# A nanobody CDR3 against a bacterial SDR family oxidoreductase

Target, a bacterial SDR family oxidoreductase (possibly a single domain of it): MSNFKDQVALITGASSGIGAALAHELAREGANVVLLARRAERLETIASQIDPNGQRVLAIPCDVTKDGELDQAATFARSKFGKIDIVVANAGWSLKGNVENLRVNDYRRLWETNVFGVLSTIYATLDDLKKTQGRLVIISSLTLPVLEERGFLLQRANLLNQTGVRKSRG

Starting nanobody (VHH): QVQLVESGGGLVQPGGSLRLSCAASGFTFTSYEMNWYRQVPGQGLEWVTSISAGGDAKYADSVKGRFTVSRDNPKSTVSLQMNSLKPEDTGVYYCMALHLRRLVRSHWGQGTQVTVSS

In silico complex, binder last:
Amino acid sequence: MSNFKDQVALITGASSGIGAALAHELAREGANVVLLARRAERLETIASQIDPNGQRVLAIPCDVTKDGELDQAATFARSKFGKIDIVVANAGWSLKGNVENLRVNDYRRLWETNVFGVLSTIYATLDDLKKTQGRLVIISSLTLPVLEERGFLLQRANLLNQTGVRKSRG
Amino acid sequence: QVQLVESGGGLVQPGGSLRLSCAASGFTFTSYEMNWYRQVPGQGLEWVTSISAGGDAKYADSVKGRFTVSRDNPKSTVSLQMNSLKPEDTGVYYCMALHLRRLVRSHWGQGTQVTVSS
């Protein structure tokens, strides 16, 4: 049984980890998958594993932090598959370390991907999801540094956005 | 290195015509769909037309019947004949080559200005 037959899923951060695993599972369940990540060669590897003929997969090199790249990726997805039913915002990374070893610019880089990159993904695809009454899944966390010196610990903060977002473990 | 070089832009009166050209090099031209996009100041990019490697053309509703896209595969060029131009057609026109397969590849030109004004 194909639980996602003919649905179109756009996945950011699709070249490894949870994103790649979700791409494989969605494709096995009948979905067409659009894979977004920065590294073209890793995307090609995942895409070829999912569908060597490329009829149900589209791999798009994309940096979620660069203006316009998500909008163009959504355009390519619509061109290939006609719609977008599922959006998985999975591009992101965790910032770890003692606060004394981190700089403000490390936090800016985190926010560019984990906050603004997610927002860009949402806005690039919102009209598509309205048309299909589709789903938005956000797989990301905002991880605060763990301060271990002098007995102080800053716990990781997990940010839950939108219904159905799975909480990440650091 | 991949290059797309647009030409043929300029100033024209409403109702006039222009012919844009895009010369391509550095990739296998016959493997790519060729596209024209335009940018109106203060707005996003708008798709105008595409022509497949096999010559099948598609047009945005706003330009159907007025614009004609063609390609010359031996010369690696794509052309856009723009007739009955309107002020709304003003913008920077970009040539874009798209290989929409398992791995998407796209290449963009630097653009040519089209101004439709009295």

The site combined a target strand, running from Val57 to Pro61, with neighbouring helices and a loop. The nanobody met it through CDR3. Binder residues Arg102 and Val104 made backbone hydrogen bonds with the backbone of target Ala59, while binder Met96, Leu98, Leu100 and Val104 gathered around Phe76 on a target helix.

All structures and effects on binding described here came from computation, with no experimental measurement. Residues are numbered sequentially along each chain, not by an antibody scheme. Every substitution was in the binder, and each variant was compared with its parent sequence, the best design up to that point.

## The strand pairing at target Ala59 and its flanks

Val104→Ala trimmed a side chain that lay against target Leu58, Ile60 and Phe76. Predicted affinity rose sharply, and the variant became the parent sequence. Ala104 kept the backbone bond to Ala59 and still touched Ile60 and Phe76, though no longer Leu58. The backbones of binder Leu100 and Arg101 gained hydrogen bonds to target Lys80, while Leu103 lost contact with target Ala40. A methyl group probably fitted this close approach better than branched valine, letting the loop settle.

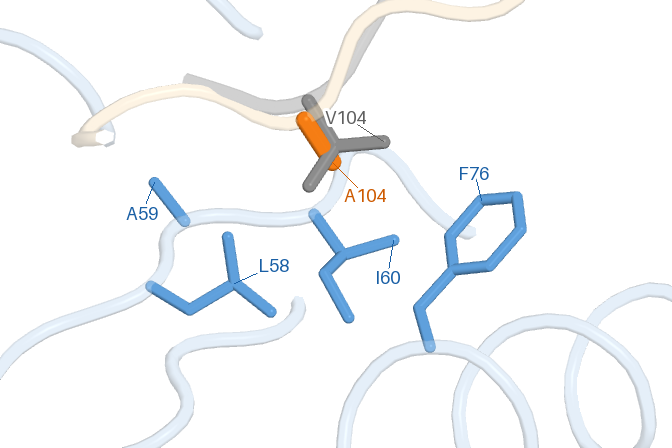
Val104→Ala beside target Leu58, Ala59, Ile60 and Phe76, with the old side chain gray, the new one orange and target residues blue. These views use one predicted model apiece and draw its polar contacts as dashes; only those that persist from model to model count as bonds in the text.

Arg102→Leu/Leu103→Ile changed two neighbours. Arg102 had formed a salt bridge with target Glu44, hydrogen-bonded to the backbone of Pro52 and lain along Ala47, Ser48 and Gly54; Leu103 had touched target Ala59 and Pro61. The variant scored far below the parent sequence. No reliable binding pose emerged. Loss of arginine's polar contacts was a plausible cause, but could not be separated from the new branching at 103.

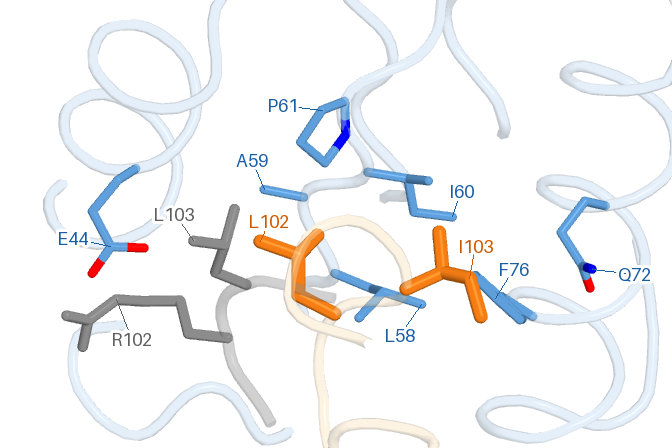
Arg102→Leu/Leu103→Ile laid onto the parent's pose, with target Glu44, Leu58 to Pro61, Gln72 and Phe76.

Arg102→His/Ala104→Leu replaced the same arginine along with the alanine next to target Ile60 and Phe76. Predicted affinity fell steeply, and the binder could not be placed with confidence. Histidine is shorter than arginine and mostly uncharged, and leucine needs more room than alanine, so either could have been responsible.

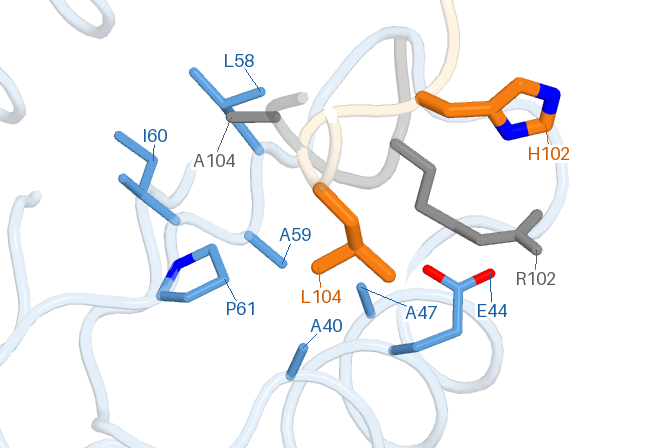
Arg102→His/Ala104→Leu on the parent's pose, near target Glu44, Ala47, Ala59 and Ile60.

In Leu100→Asp/Arg102→Asn, short polar residues replaced both the leucine resting on target Leu58 and Phe76 and the arginine paired with Glu44. The pair was expected to reduce affinity greatly. The geometry of the complex was uncertain, but a carboxylate would suit that hydrophobic patch poorly, and asparagine cannot form a salt bridge.

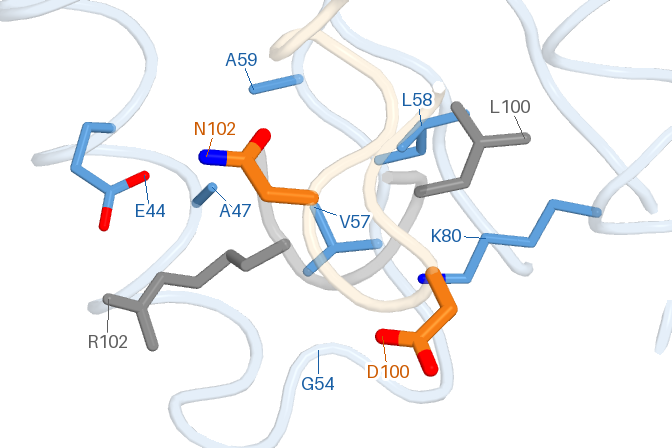
Leu100→Asp/Arg102→Asn on the parent's pose, with target Glu44, Ala47, Leu58 and Lys80.

Arg101→Ser/Ala104→Leu altered a residue whose backbone bonded to target Lys80, together with the alanine facing Ile60 and Phe76. This variant also scored far below the parent sequence, without a dependable pose. Crowding at 104 was one possible explanation, although the serine's effect was not isolated.

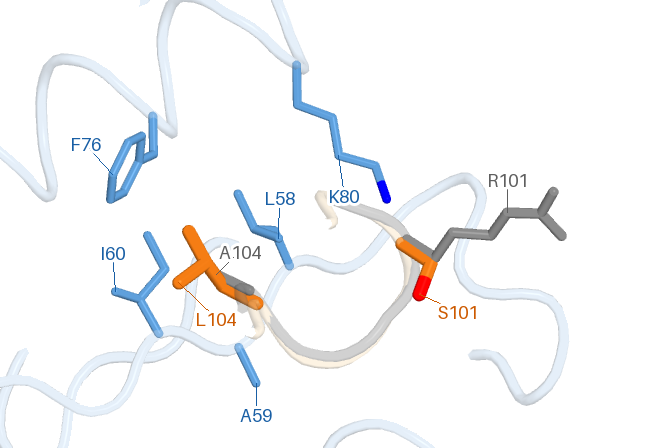
Arg101→Ser/Ala104→Leu beside target Leu58, Ala59, Ile60, Phe76 and Lys80.

Arg102→Leu, made alone, removed the side chain that reached target Glu44 and Pro52. Predicted affinity fell a long way, and no convincing complex was modelled. This parent sequence apparently relied on arginine's reach and polar contacts, which leucine could not supply.

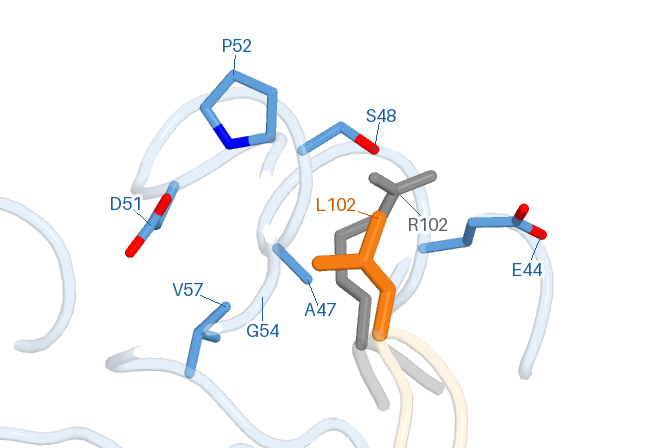
Arg102→Leu among target Glu44, Ala47, Ser48, Pro52 and Gly54.

## The surface around target Phe76 and the adjoining strand

Leu98→Pro changed one of the residues clustered on target Phe76. It was expected to reduce affinity severely. The binder's placement was unresolved; proline may have both removed hydrophobic contact and distorted the start of CDR3, since it restricts the backbone and lacks an amide hydrogen.

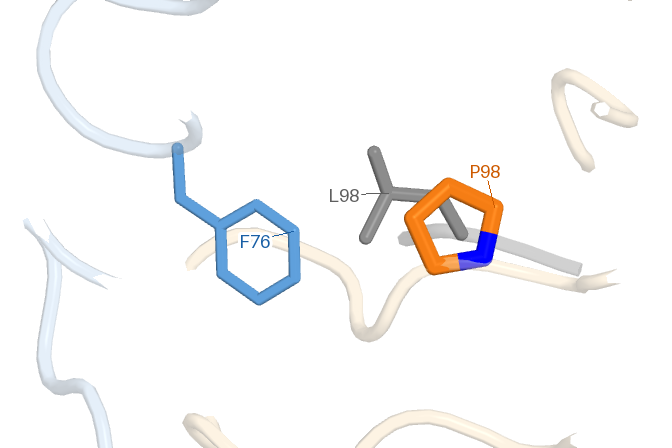
Leu98→Pro laid onto the parent's pose next to target Phe76.

Arg102→Leu/Ser106→Trp exchanged the arginine paired with target Glu44 and a serine that only grazed Phe76. The variant scored above the parent sequence, and both substitutions were carried forward. Trp106 spread across target Pro61, Gln72 and Phe76. Leu102 lost the salt bridge and the Pro52 bond but kept its backbone bond to Ala59 and its contacts with Ala47 and Gly54, while binder Leu103 gained target Ala40 and Glu44. Because Arg102→Leu alone had fared so badly, the broad indole ring probably supplied an anchor that more than made up for the arginine.

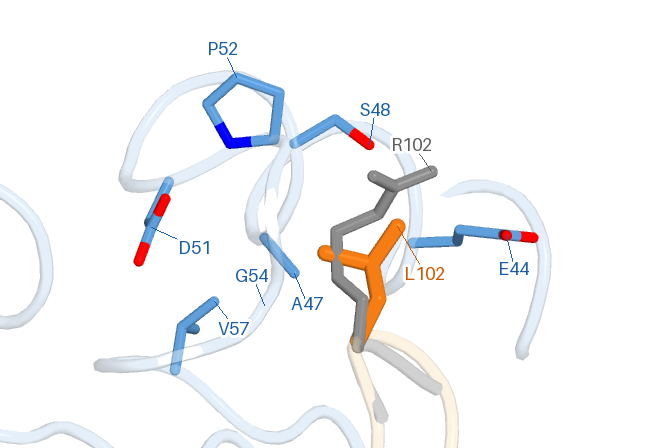
The Arg102→Leu substitution of this pair, with target Glu44, Ala47, Ser48, Pro52 and Gly54.

Leu100→Met replaced a side chain that now touched target Leu58, Phe76 and Lys80. Predicted affinity was essentially unchanged, so leucine stayed. Methionine kept Leu58, Phe76 and the backbone bond to Lys80, losing only the packing against that lysine. The position seemed to tolerate another aliphatic side chain of similar size.

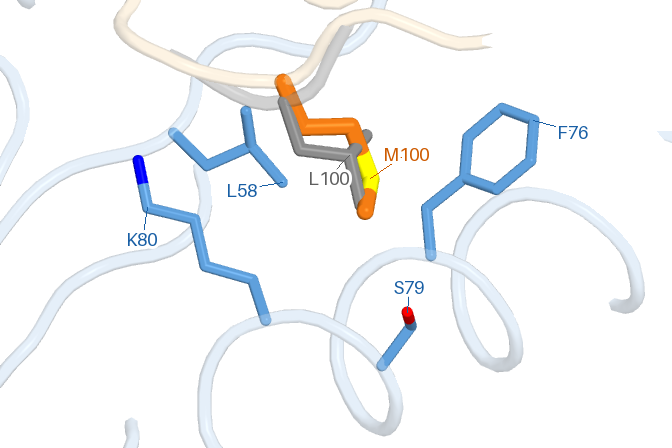
Leu100→Met beside target Leu58, Phe76, Ser79 and Lys80.

Leu100→Tyr/Ala104→Val put an aromatic ring in the same place and restored valine at 104, where alanine now touched target Ile60 and bonded to Ala59. A large fall in predicted affinity followed, with no trustworthy pose. Valine had already compared poorly with alanine, so this result could not show whether tyrosine was itself harmful.

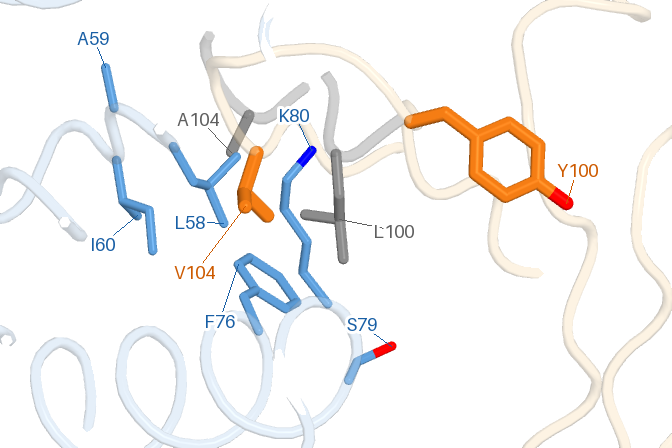
Leu100→Tyr/Ala104→Val on the parent's pose, with target Leu58, Ile60, Phe76 and Lys80.

Ala104→Leu/Trp106→Ser added bulk beside target Ile60 and removed the ring covering Pro61, Gln72 and Phe76. It scored far below the parent sequence. No binding mode was clearly predicted, and crowding at one position, lost surface at the other, or both could account for that.

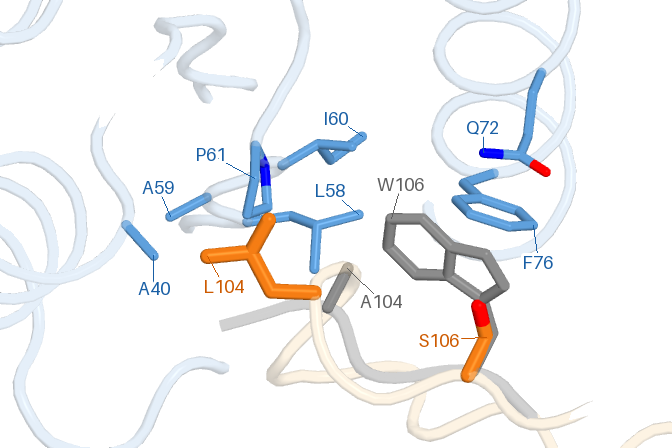
Ala104→Leu/Trp106→Ser on the parent's pose, near target Ile60, Pro61, Gln72 and Phe76.

Trp106→Ile changed only the residue spanning target Pro61, Gln72 and Phe76. Predicted affinity fell sharply, and the pose became uncertain. Hydrophobicity alone appeared insufficient, perhaps because compact isoleucine could not bridge strand and helix as a flat indole did.

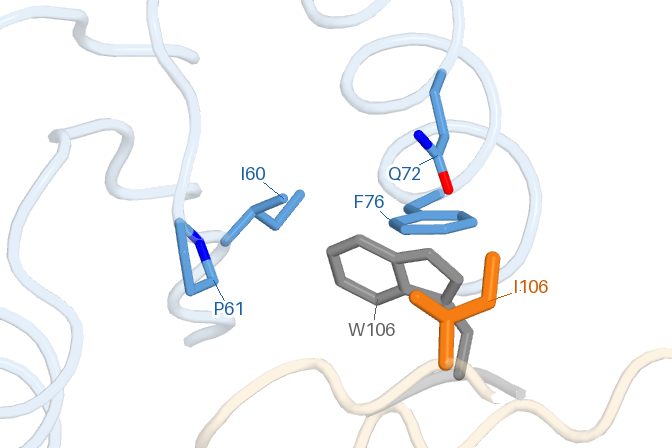
Trp106→Ile beside target Ile60, Pro61, Gln72 and Phe76.

Leu98→Asn/Leu103→Phe altered one leucine on target Phe76 and another set among target Ala40, Glu44, Ala59 and Pro61. The combination was expected to reduce affinity by a wide margin. Without a reliable model of the contacts, a polar amide against Phe76 and an oversized ring at 103 both remained possible causes.

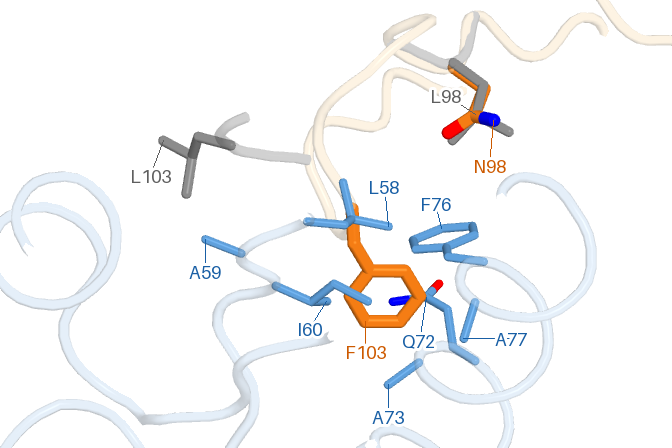
Leu98→Asn/Leu103→Phe on the parent's pose, with target Leu58, Ala59, Ile60, Gln72 and Phe76.

## The CDR3 turn near target Lys80 and the stretch beyond it

His99→Asn/Arg101→Ser replaced a histidine with no consistent target contact and an arginine that, in this parent sequence, bonded to the backbone of target Asn53 and touched Gly54. Predicted affinity rose, and the variant became the parent sequence. Asn99 likewise made no lasting contact. Ser101 left the target loop and bonded through its backbone to Lys80, and binder Leu102 lost its contact with Gly54. The smaller residues may have eased the turn, but the contacts did not clearly explain the gain, and neither substitution could be credited alone.

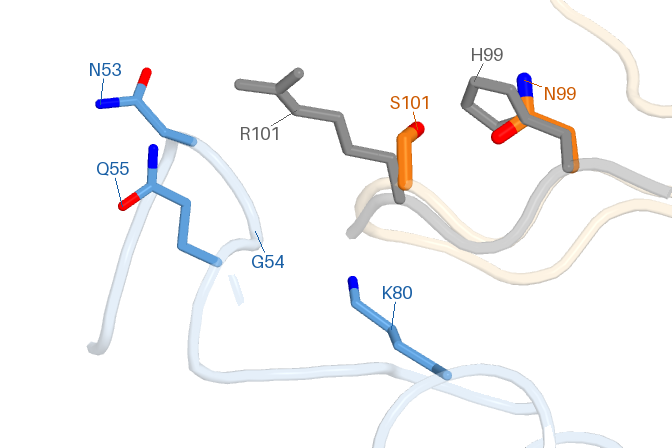
His99→Asn/Arg101→Ser with target Asn53, Gly54, Gln55 and Lys80.

Trp106→Lys put a flexible, charged chain in place of the ring on target Pro61, Gln72 and Phe76. The variant scored below the parent sequence. Lysine lay against Gln72 and hydrogen-bonded to it, but touched neither Pro61 nor Phe76. Binder Ala104 regained Phe76, while Met96 lost it and Leu100 stopped packing against target Lys80. The new hydrogen bond apparently did not repay the lost aromatic surface.

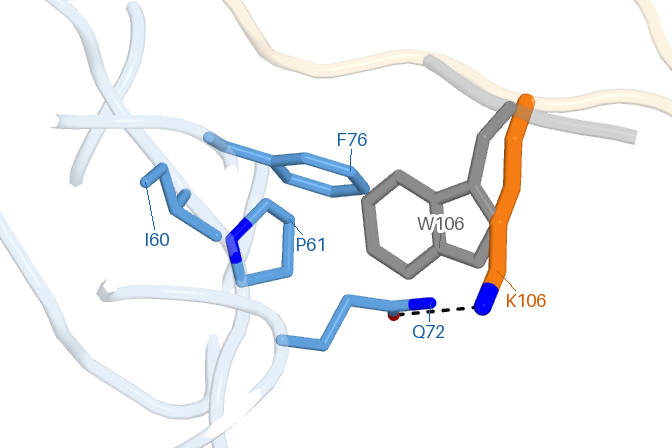
Trp106→Lys beside target Ile60, Pro61, Gln72 and Phe76.

Ala104→Leu, this time alone, enlarged the residue that bonded to target Ala59 and touched Ile60. Predicted affinity fell steeply, leaving no well-defined complex. Together with the earlier comparison of valine and alanine, this suggested that the backbone pairing left little room for a side chain here.

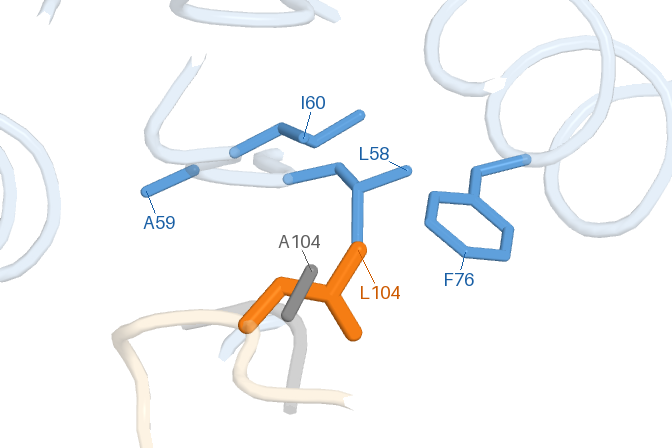
Ala104→Leu beside target Leu58, Ala59, Ile60 and Phe76.

Ser101→Trp placed a large ring on the residue whose backbone bonded to target Lys80. It scored far below the parent sequence and could not be positioned reliably. Long, flexible arginine had been accommodated here, so the difficulty may have been rigid bulk in the turn.

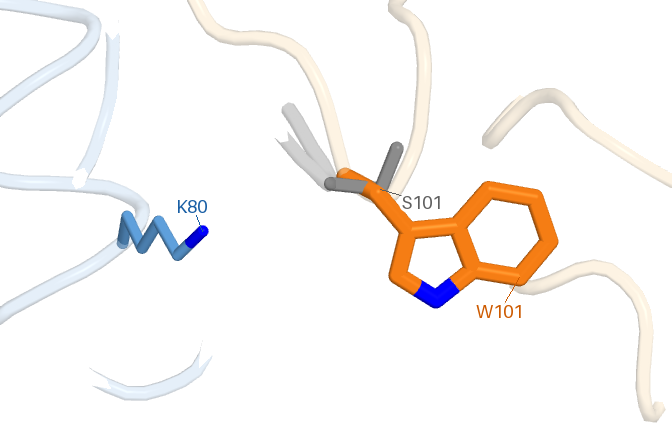
Ser101→Trp laid onto the parent's pose next to target Lys80.

## The whole interface

The best design overall carried His99→Asn/Arg101→Ser/Arg102→Leu/Ala104/Trp106, the last two from Val104→Ala and Ser106→Trp. It scored far above the starting nanobody, and its interface was predicted with confidence.

Final nanobody: QVQLVESGGGLVQPGGSLRLSCAASGFTFTSYEMNWYRQVPGQGLEWVTSISAGGDAKYADSVKGRFTVSRDNPKSTVSLQMNSLKPEDTGVYYCMALNLSLLARWHWGQGTQVTVSS

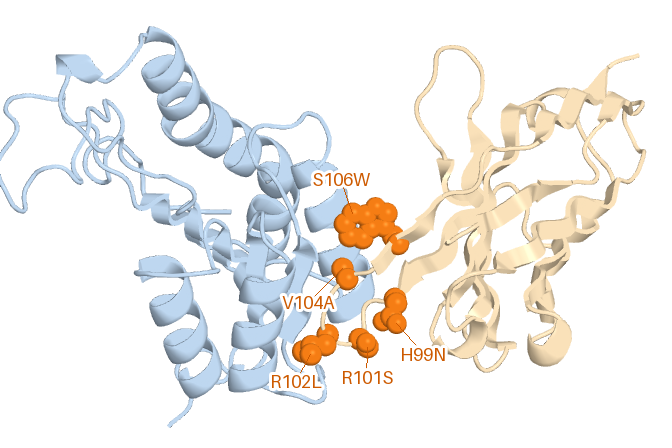
The final complex, with the target pale blue, the binder pale orange and side chains that differ from the start as orange spheres.

The predictions favored a CDR3 that paired its backbone with target Ala59 at positions 102 and 104, with small alanine at 104. Around target Phe76 they favored hydrophobic cover from Met96, Leu98, leucine or methionine at 100, and tryptophan at 106, which also reached Pro61 and Gln72. The backbones at 100 and 101 bonded to target Lys80, with Asn99 and Ser101 preferred as a pair. On the other side of the strand, Leu103 lay among target Ala40, Glu44, Ala59 and Pro61, and the unchanged binder Arg105 formed a salt bridge with Glu44 in the final model.

The predictions argued against valine or leucine at 104, proline at 98, tryptophan at 101, and isoleucine or lysine in place of Trp106. They supported giving up arginine at 102 for leucine only when tryptophan occupied 106.